# Fitting a nanobody to a charged surface of sentrin-specific protease 8

A surface that mixes acids, bases and amides is hard to bind, because water already satisfies these groups and a binder must replace the interactions it displaces. The site considered here, on sentrin-specific protease 8 from Cyclorrhapha, posed this problem for a nanobody.

Target sequence: MSSYTHADPIALSFNDTCLRMSDVQLLQGPHWLNDQILSFYYEYLEKVKYKNNPDLLFVAPEVTQCMKLTDDDELETVFNQLEAPRKQFIFFALNDNESTQAGGTHWSLLVFSRPEKTFFHFDSWGNNNSLASQQFVHQIKVALNCRQCHIKPIRCLQQANGYDCGIHVICMTDNIADYVNRYECVEGVGPLHQDIISAKRSELLKLIQSLGGKV

Starting nanobody: QVQLQESGGGLVQAGGSLRLSCAASGNTFGINLMGWYRQAPGKEREFVAGIVRDGDAAYADSVKGRFTISRDNAKNTVYLQMNSLKPEDTAVYYCAVRQIGVDPSGVWYRYWGQGTQVTVSS

Here is the predicted structure of the unmutated complex.
């Protein structure tokens, strides 16, 4: 029998994230992405791709989940630790899990723009996370010093299968981050094309390899 | 160091037009984004329009179709043509530029002008 010594070896150690082979394998098939892959990609965007732009913050999905469970008094502390008051654009990957129970089946993207006083919500599955996003924005807008900010749902490319919502979040994050990096606003960002979605899993595997990871 | 000098503000009746200018001087190498922000009394500063070196521009939703941003790269000057002005456009308008840093960090820096008052009377 196979031993337990290498049941799930490390594929990549990258700053504060660690991908195991089981995480990487989600990229190689028709599988849901987990929070580890999203967390890795958000750290890559912040520490490598957009390291020169101090206005951008990419909040790890597990931190976003923590915020949902955090009292108002402590939310300010969490945001201060992230340096959020100095950030102009903040990206949140939102899961539809609103409880402490296992669950949550859908990722969507929320982008806060301080200059536009707006939370932009992008959902590749219609309005599945509309209530979750409204509740989250209501909870956090005071801590972001944007009590008067509103949420705006944005029409975006809809997923063609049941498992690509995490890929959509990653690609929408790329598209919006590049746009805000160029123009310092979200309004006017162009649509994604399906071929970008179709190619992203391969691109992520190549990225992991380029950072010294196993695939 | 980048210095920014705004001009063109003033008082105008609703429906009127103004043209703002902002000239950048000093060490202007690496300025890639120039833009306009505004701050009404008692409110936070907000984005109005931005323009990159190749001339592509972006606008806040509230000013689309009424305002046009442009730039003259040879003069390091950005302009904001404001048409069909409304009382809610009343604010101090700030020029801003973004410049790539030359220090080892490579972090971008933003510089602000002193602001110019625009008042739109009904």
């Amino acid at each position: 029998m196979s031993s337990y010594t290498h049941a799930d070896p490390i594929a990549l150690s990258f700053n504060d994230t660690c991908l195991r082979m089981s995480d990487v394998q989600l990229l190689q098939g028709p599988h849901w992405l987990n929070d580890q892959i999203l967390s890795f990609y958000y750290e890559y965007l912040e520490k490598v791709k957009y390291k020169n732009n101090p206005d951008l913050l990419f909040v790890a999905p597990e931190v976003t989940q923590c915020m949902k469970l955090t009292d108002d008094d402590e939310l300010e502390t969490v945001f201060n630790q992230l340096e959020a008051p100095r950030k102009q654009f903040i990206f949140f990957a939102l899961n539809d899990n609103e409880s402490t129970q296992a669950g949550g089946t859908h990722w969507s993207l929320l982008v806060f723009s301080r200059p536009e006083k707006t939370f932009f919500h992008f959902d590749s599955w219609g309005n599945n996370n509309s209530l979750a996003s409204q509740q989250f924005v209501h909870q956090i807008k005071v801590a972001l010093n944007c009590r008067q900010c509103h949420i705006k749902p944005i029409r975006c490319l809809q997923q063609a299968n049941g498992y690509d919502c995490g890929i959509h979040v990653i690609c929408m994050t790329d598209n919006i981050a590049d746009y805000v990096n160029r123009y310092e606003c979200v309004e006017g960002v162009g649509p994604l094309h399906q071929d970008i979605i179709s190619a992203k899993r391969s691109e992520l595997l190549k990225l992991i390899q380029s950072l010294g990871g196993k695939v | 160091q980048v210095q920014l000098q705004e001009s063109g503000g003033g008082l105008v009746q609703a429906g009127g037009s103004l043209r703002l200018s902002c000239a950048a001087s000093g060490n202007t190498f690496g300025i890639n984004l120039m833009g306009w922000y505004r701050q009404a009394p008692g409110k936070e500063r907000e984005f109005v329009a931005g323009i990159v070196r190749d001339g592509d521009a972006a606008y806040a939703d509230s000013v689309k179709g009424r305002f046009t941003i442009s730039r003259d790269n040879a003069k390091n000057t950005v302009y904001l043509q404001m048409n069909s002005l409304k009382p809610e456009d009343t604010a101090v308008y700030y020029c801003a530029v973004r410049q790539i840093g030359v220090d080892p960090s490579g972090v971008w820096y933003r510089y602000w002008g002193q602001g110019t008052q625009v008042t739109v009377s009904s």

All structures and effects on binding were computed from a model's assessment of the interface, and none was measured. Numbering runs sequentially along each chain rather than by an antibody scheme, and residues belong to the binder unless marked as the target's. Each variant was built on and compared with the working design, the best up to that point.

## CDR3 and the asparagine loop

Consider W108L, which was predicted to worsen binding greatly. In CDR3, the third binding loop, W108 had made a backbone hydrogen bond with target N52 and rested against target N53 and N181. The leucine variant could not be placed reliably, perhaps because a smaller side chain covered these amides less well in this setting.

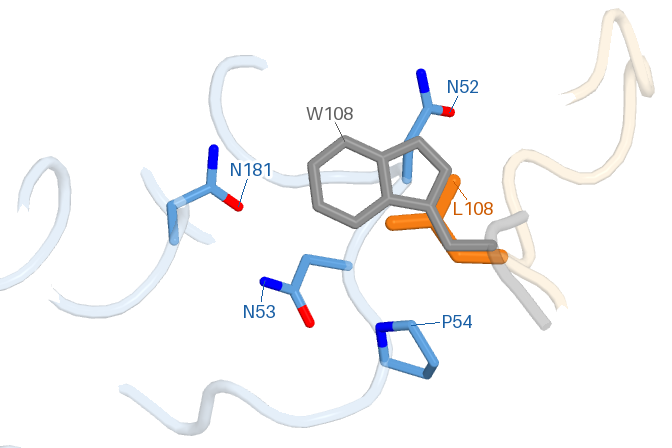
W108L overlaid on the earlier pose near target N52, N53 and N181, with the old side chain gray, the new one orange and target residues blue. Here and below, any dashes link polar atoms that lie close in one sampled model; the text counts only contacts that most of the models share.

Were the binder to take on Y59F and W108L together, the predicted result would be a large loss of binding. Y59 in CDR2 had only grazed target E187. Removing its hydroxyl did not rescue the leucine variant, which again lacked a dependable pose.

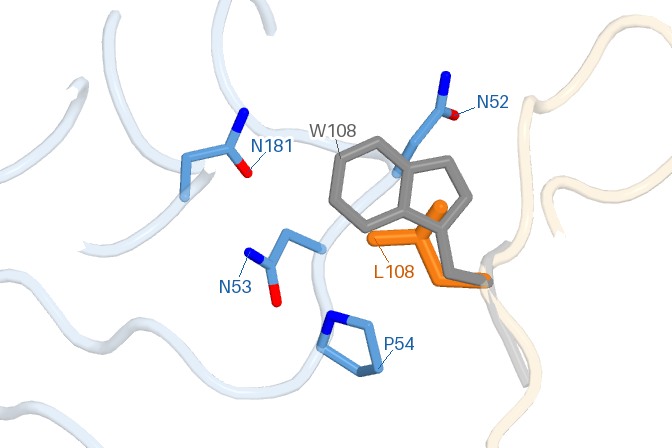
W108L from the double variant, overlaid on the earlier pose beside target N52, N53 and N181.

## The surface around target Y183 and E184

With L33N, A57L and A58F introduced, predicted affinity fell sharply and the binding geometry became uncertain. L33 in CDR1 had lain against target E184, while in CDR2 A58 had packed against target Y183 and A57 had brushed it. Crowding the tyrosine or making position 33 polar could each have been responsible.

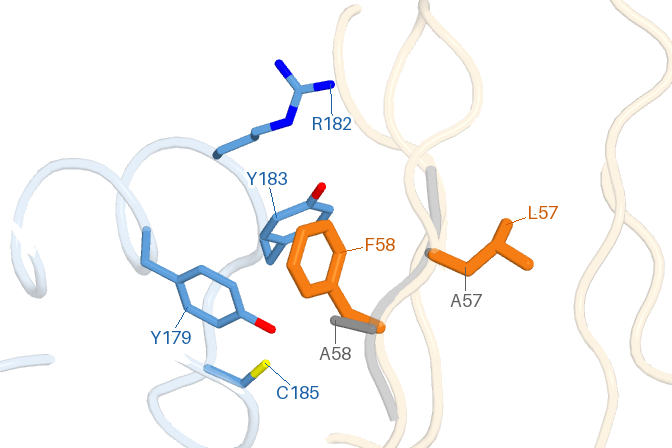
A58F and A57L overlaid on the earlier pose near target Y179, R182 and Y183.

Consider next R98G, G106S and R110Q, which greatly weakened modelled binding and left no credible pose. Both CDR3 arginines had formed salt bridges with target E184. R98 had also hydrogen-bonded to the backbone of target N181, and R110 had paired with target D55. As G106 had scarcely reached target N52, the lost positive charges seemed the likelier cause.

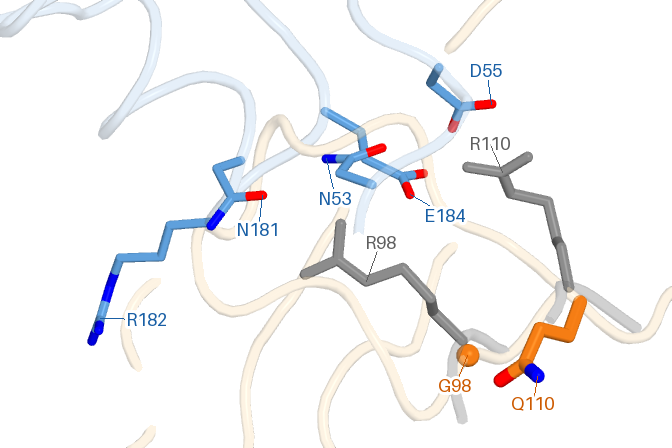
R110Q and R98G overlaid on the earlier pose near target D55, N181 and E184.

Were L33D and R110D adopted, the expected result would be much weaker binding. Two carboxylates replaced residues that had contacted target E184, one of which had also bridged to target D55. Repulsion between acids plausibly explained why no convincing complex emerged.

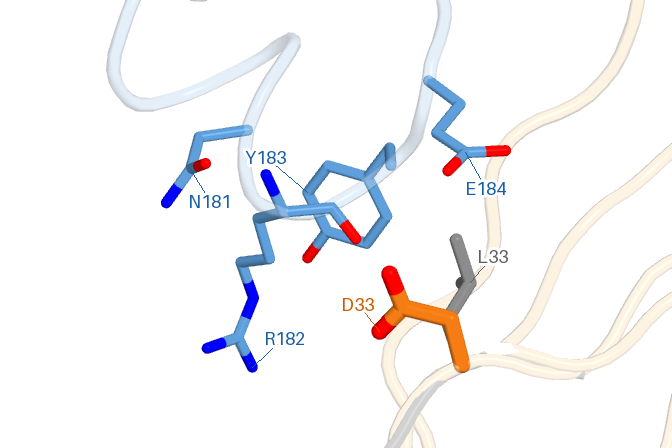
L33D overlaid on the earlier pose beside target Y183 and E184.

With R98K, G106E and V107L in place, computed affinity dropped steeply, and the pose was unresolved. Lysine kept the charge facing target E184 but lacked arginine's broad array of hydrogen-bond donors. The new acid near target N52, or the larger residue where V107 had met target P54, could also have contributed. The starting nanobody remained the working design.

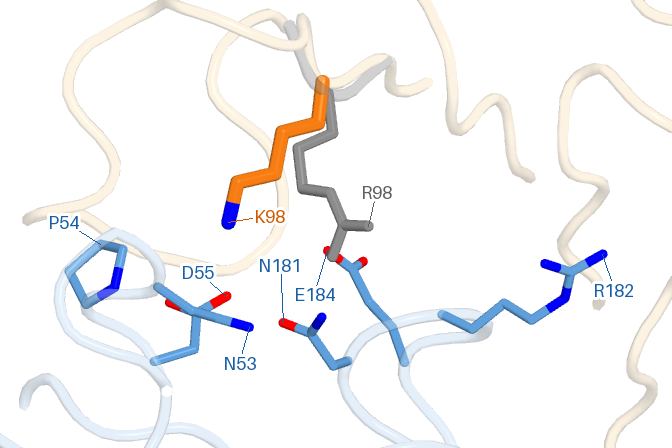
R98K overlaid on the earlier pose near target N181 and E184.

## CDR2 beside target R182

Consider D56S and V102T, which together improved predicted binding. D56 had formed a salt bridge with target R182 and touched target Y183, and serine kept only the tyrosine contact. Position 102 in CDR3 had no lasting contact before or after. The bridge may not have repaid the cost of stripping water from the aspartate, but neither change was tested alone. Both entered the working design.

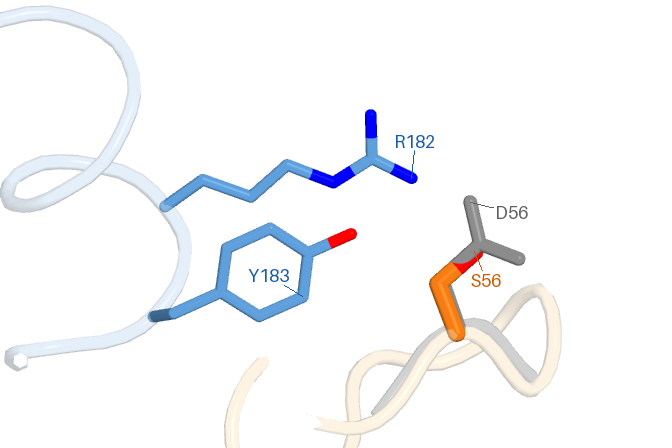
D56S beside target R182 and Y183.

## CDR1 and the length of CDR3

Were this design to take on N32D, I100V and W108L, the modelled result would be a large loss of binding. Neither N32 in CDR1 nor I100 in CDR3 had steadily touched the target, whereas W108 had still met target N52 and N53. Like the earlier leucine variants, this one had no reliable placement.

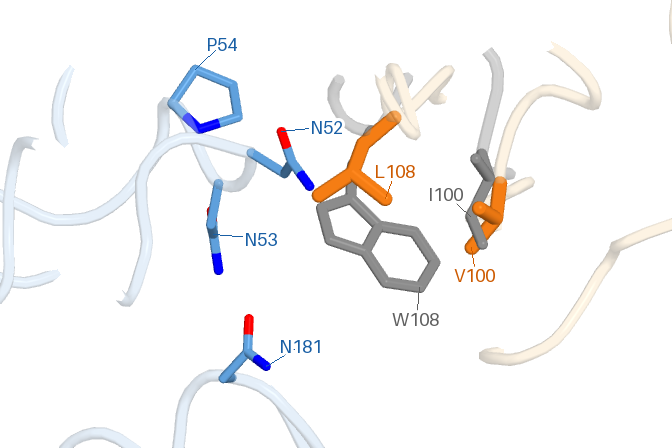
W108L and I100V overlaid on the earlier pose, with target N52, N53 and N181.

With L33I, R98K and S105G introduced, predicted affinity fell far and no clear pose remained. L33 had by then been contacting both target Y183 and E184, R98 had held target N181 and E184, and S105 had skimmed target N52. A second setback involving lysine suggested that charge alone was insufficient at 98, although altered branching at 33 or a looser CDR3 could not be excluded.

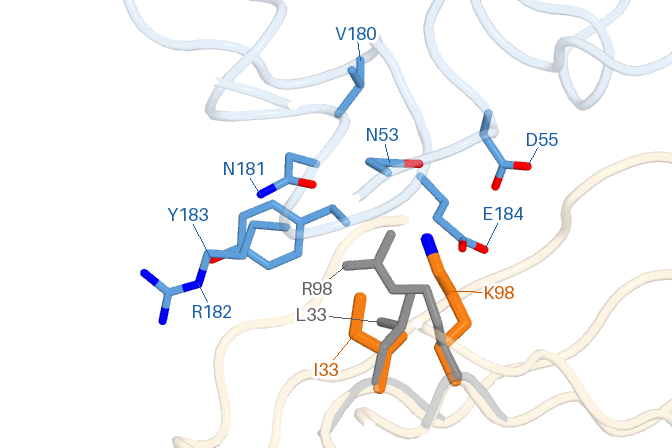
R98K and L33I overlaid on the earlier pose near target N181, Y183 and E184.

Consider R98E, S105K and R110Q, which made computed binding much worse and left the complex ill defined. One arginine partner of target E184 became an acid, and the other became neutral. A lysine at the fringe, near target N52, apparently could not compensate.

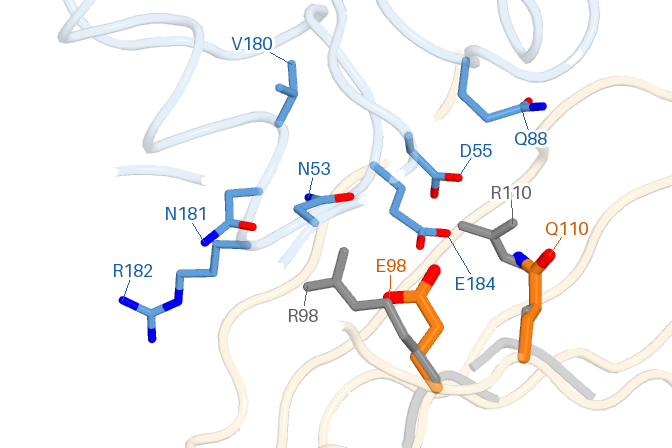
R98E and R110Q overlaid on the earlier pose near target D55, N181 and E184.

Were the binder to acquire N32D, W108L and Y109R, the predicted result would be an improvement in binding. L108 kept the backbone hydrogen bond to target N52 and the packing against target N53, and also leaned on N52 itself. Positions 32 and 109 made no steady contact before or after, and a salt bridge between framework D61 and target K152 disappeared.

This variant differed from the unfavorable N32D, I100V, W108L combination only in keeping I100 and carrying R109. Tolerance of leucine therefore seemed to depend on the rest of CDR3, in a way the contacts did not explain. All three changes were carried forward.

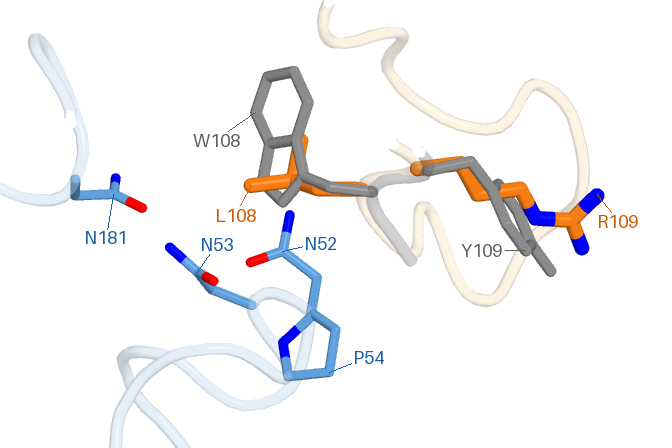
W108L and Y109R, with target N52, N53, P54 and N181.

## Packing against target Y183

With L33Y, S56T and A57I introduced, expected affinity fell sharply, and the binder could not be positioned with confidence. L33 had rested on target Y183 and E184, S56 had met the same tyrosine, and A57 had lightly touched it. Enlarging all three together may have overfilled the space around its ring.

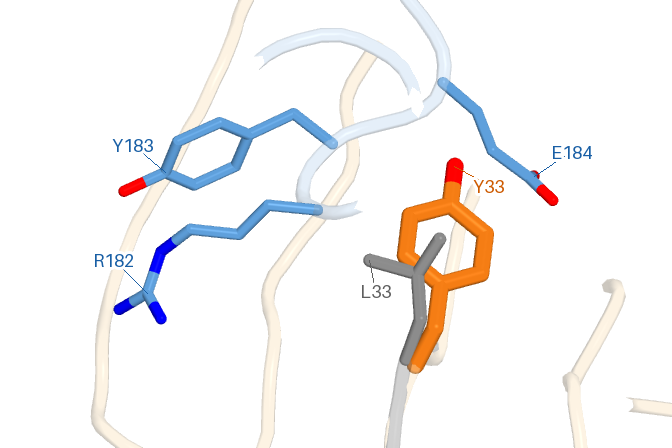
L33Y overlaid on the earlier pose beside target R182, Y183 and E184.

Consider L33F alone, which improved modelled binding and joined the working design. Like leucine, phenylalanine packed against target Y183 and E184, perhaps fitting better through its broad, flat face. Elsewhere, D32 gained a salt bridge with target R182, framework F47 reached target E184, and D61 regained target K152. In exchange, R98 lost its hydrogen bond to target N181, V107 left target P54, and L108 no longer packed against target N52.

An aromatic ring was thus acceptable at 33. The preceding variant had presumably suffered from tyrosine's hydroxyl or from its CDR2 changes.

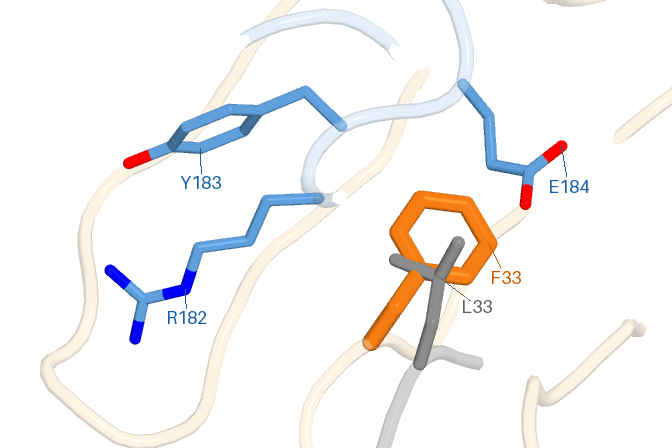
L33F beside target R182, Y183 and E184.

## The base of CDR3 and target E184

Were the binder to take on R98T, the computed result would be a large loss of binding. R98 had both lain against target E184 and paired with its charge. Threonine was neutral and probably too short to substitute, and no trustworthy pose was found.

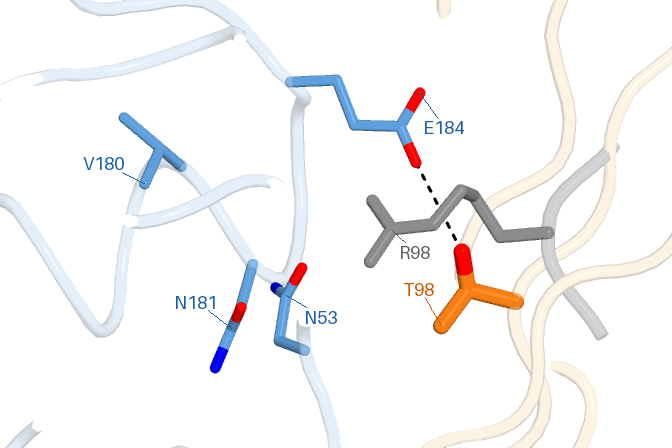
R98T near target N53, N181 and E184.

With R98Q introduced, predicted affinity fell steeply. Glutamine still packed against target E184 and hydrogen-bonded to it, and V107 recovered its contact with target P54, but the salt bridge was gone. A neutral hydrogen bond appeared to be a poor replacement for the ion pair, and R98 stayed.

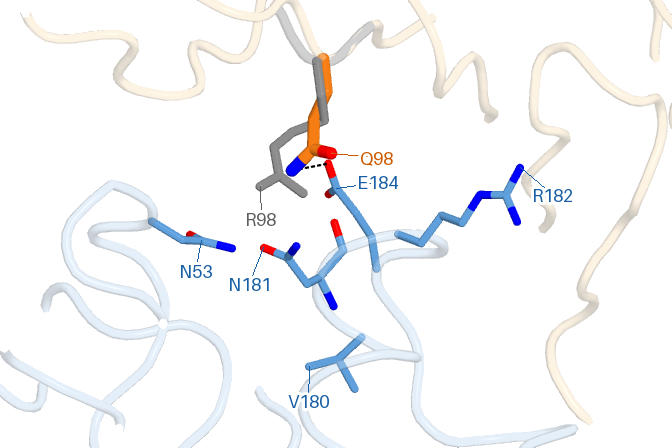
R98Q near target N181, R182 and E184.

## The interface as a whole

The best design carried N32D, L33F, D56S, V102T, W108L and Y109R. Its interface was modelled with confidence, and its predicted binding was far better than that of the starting nanobody.

Final sequence: QVQLQESGGGLVQAGGSLRLSCAASGNTFGIDFMGWYRQAPGKEREFVAGIVRDGSAAYADSVKGRFTISRDNAKNTVYLQMNSLKPEDTAVYYCAVRQIGTDPSGVLRRYWGQGTQVTVSS

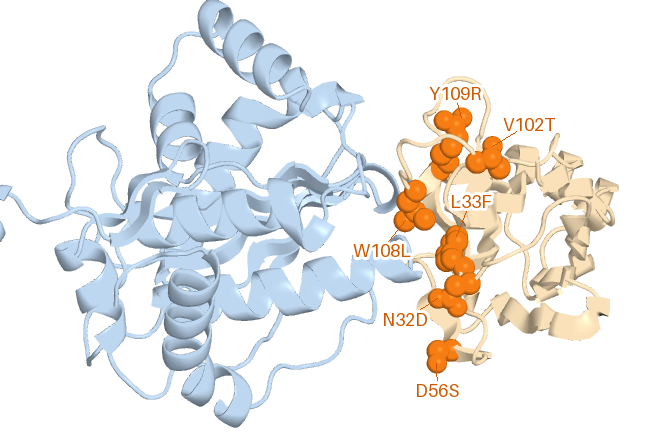
The final complex, with the target pale blue, the binder pale orange and side chains that differ from the start shown as orange spheres.

The predictions favored a binder that surrounded target E184, with arginines at 98 and 110, a hydrogen bond from Y37, and phenylalanine at 33 also covering target Y183. Single changes supported R98 and F33 directly, while R110, which also paired with target D55, was only altered in combination.

Around this center, the favored design set acidic D32 and D54 against target R182 and small S56 and A58 against target Y183. Position 108 held target N52 through its backbone, with tryptophan or, in a suitable CDR3, leucine resting on target N53. Untested framework contacts completed the site, including F47 with target P115, E44 and E46 with target K117, and K64 with target E187. The predictions disfavored replacing R98 and introducing L108 on its own, as well as combinations that put acids near target E184 or added CDR2 bulk around target Y183.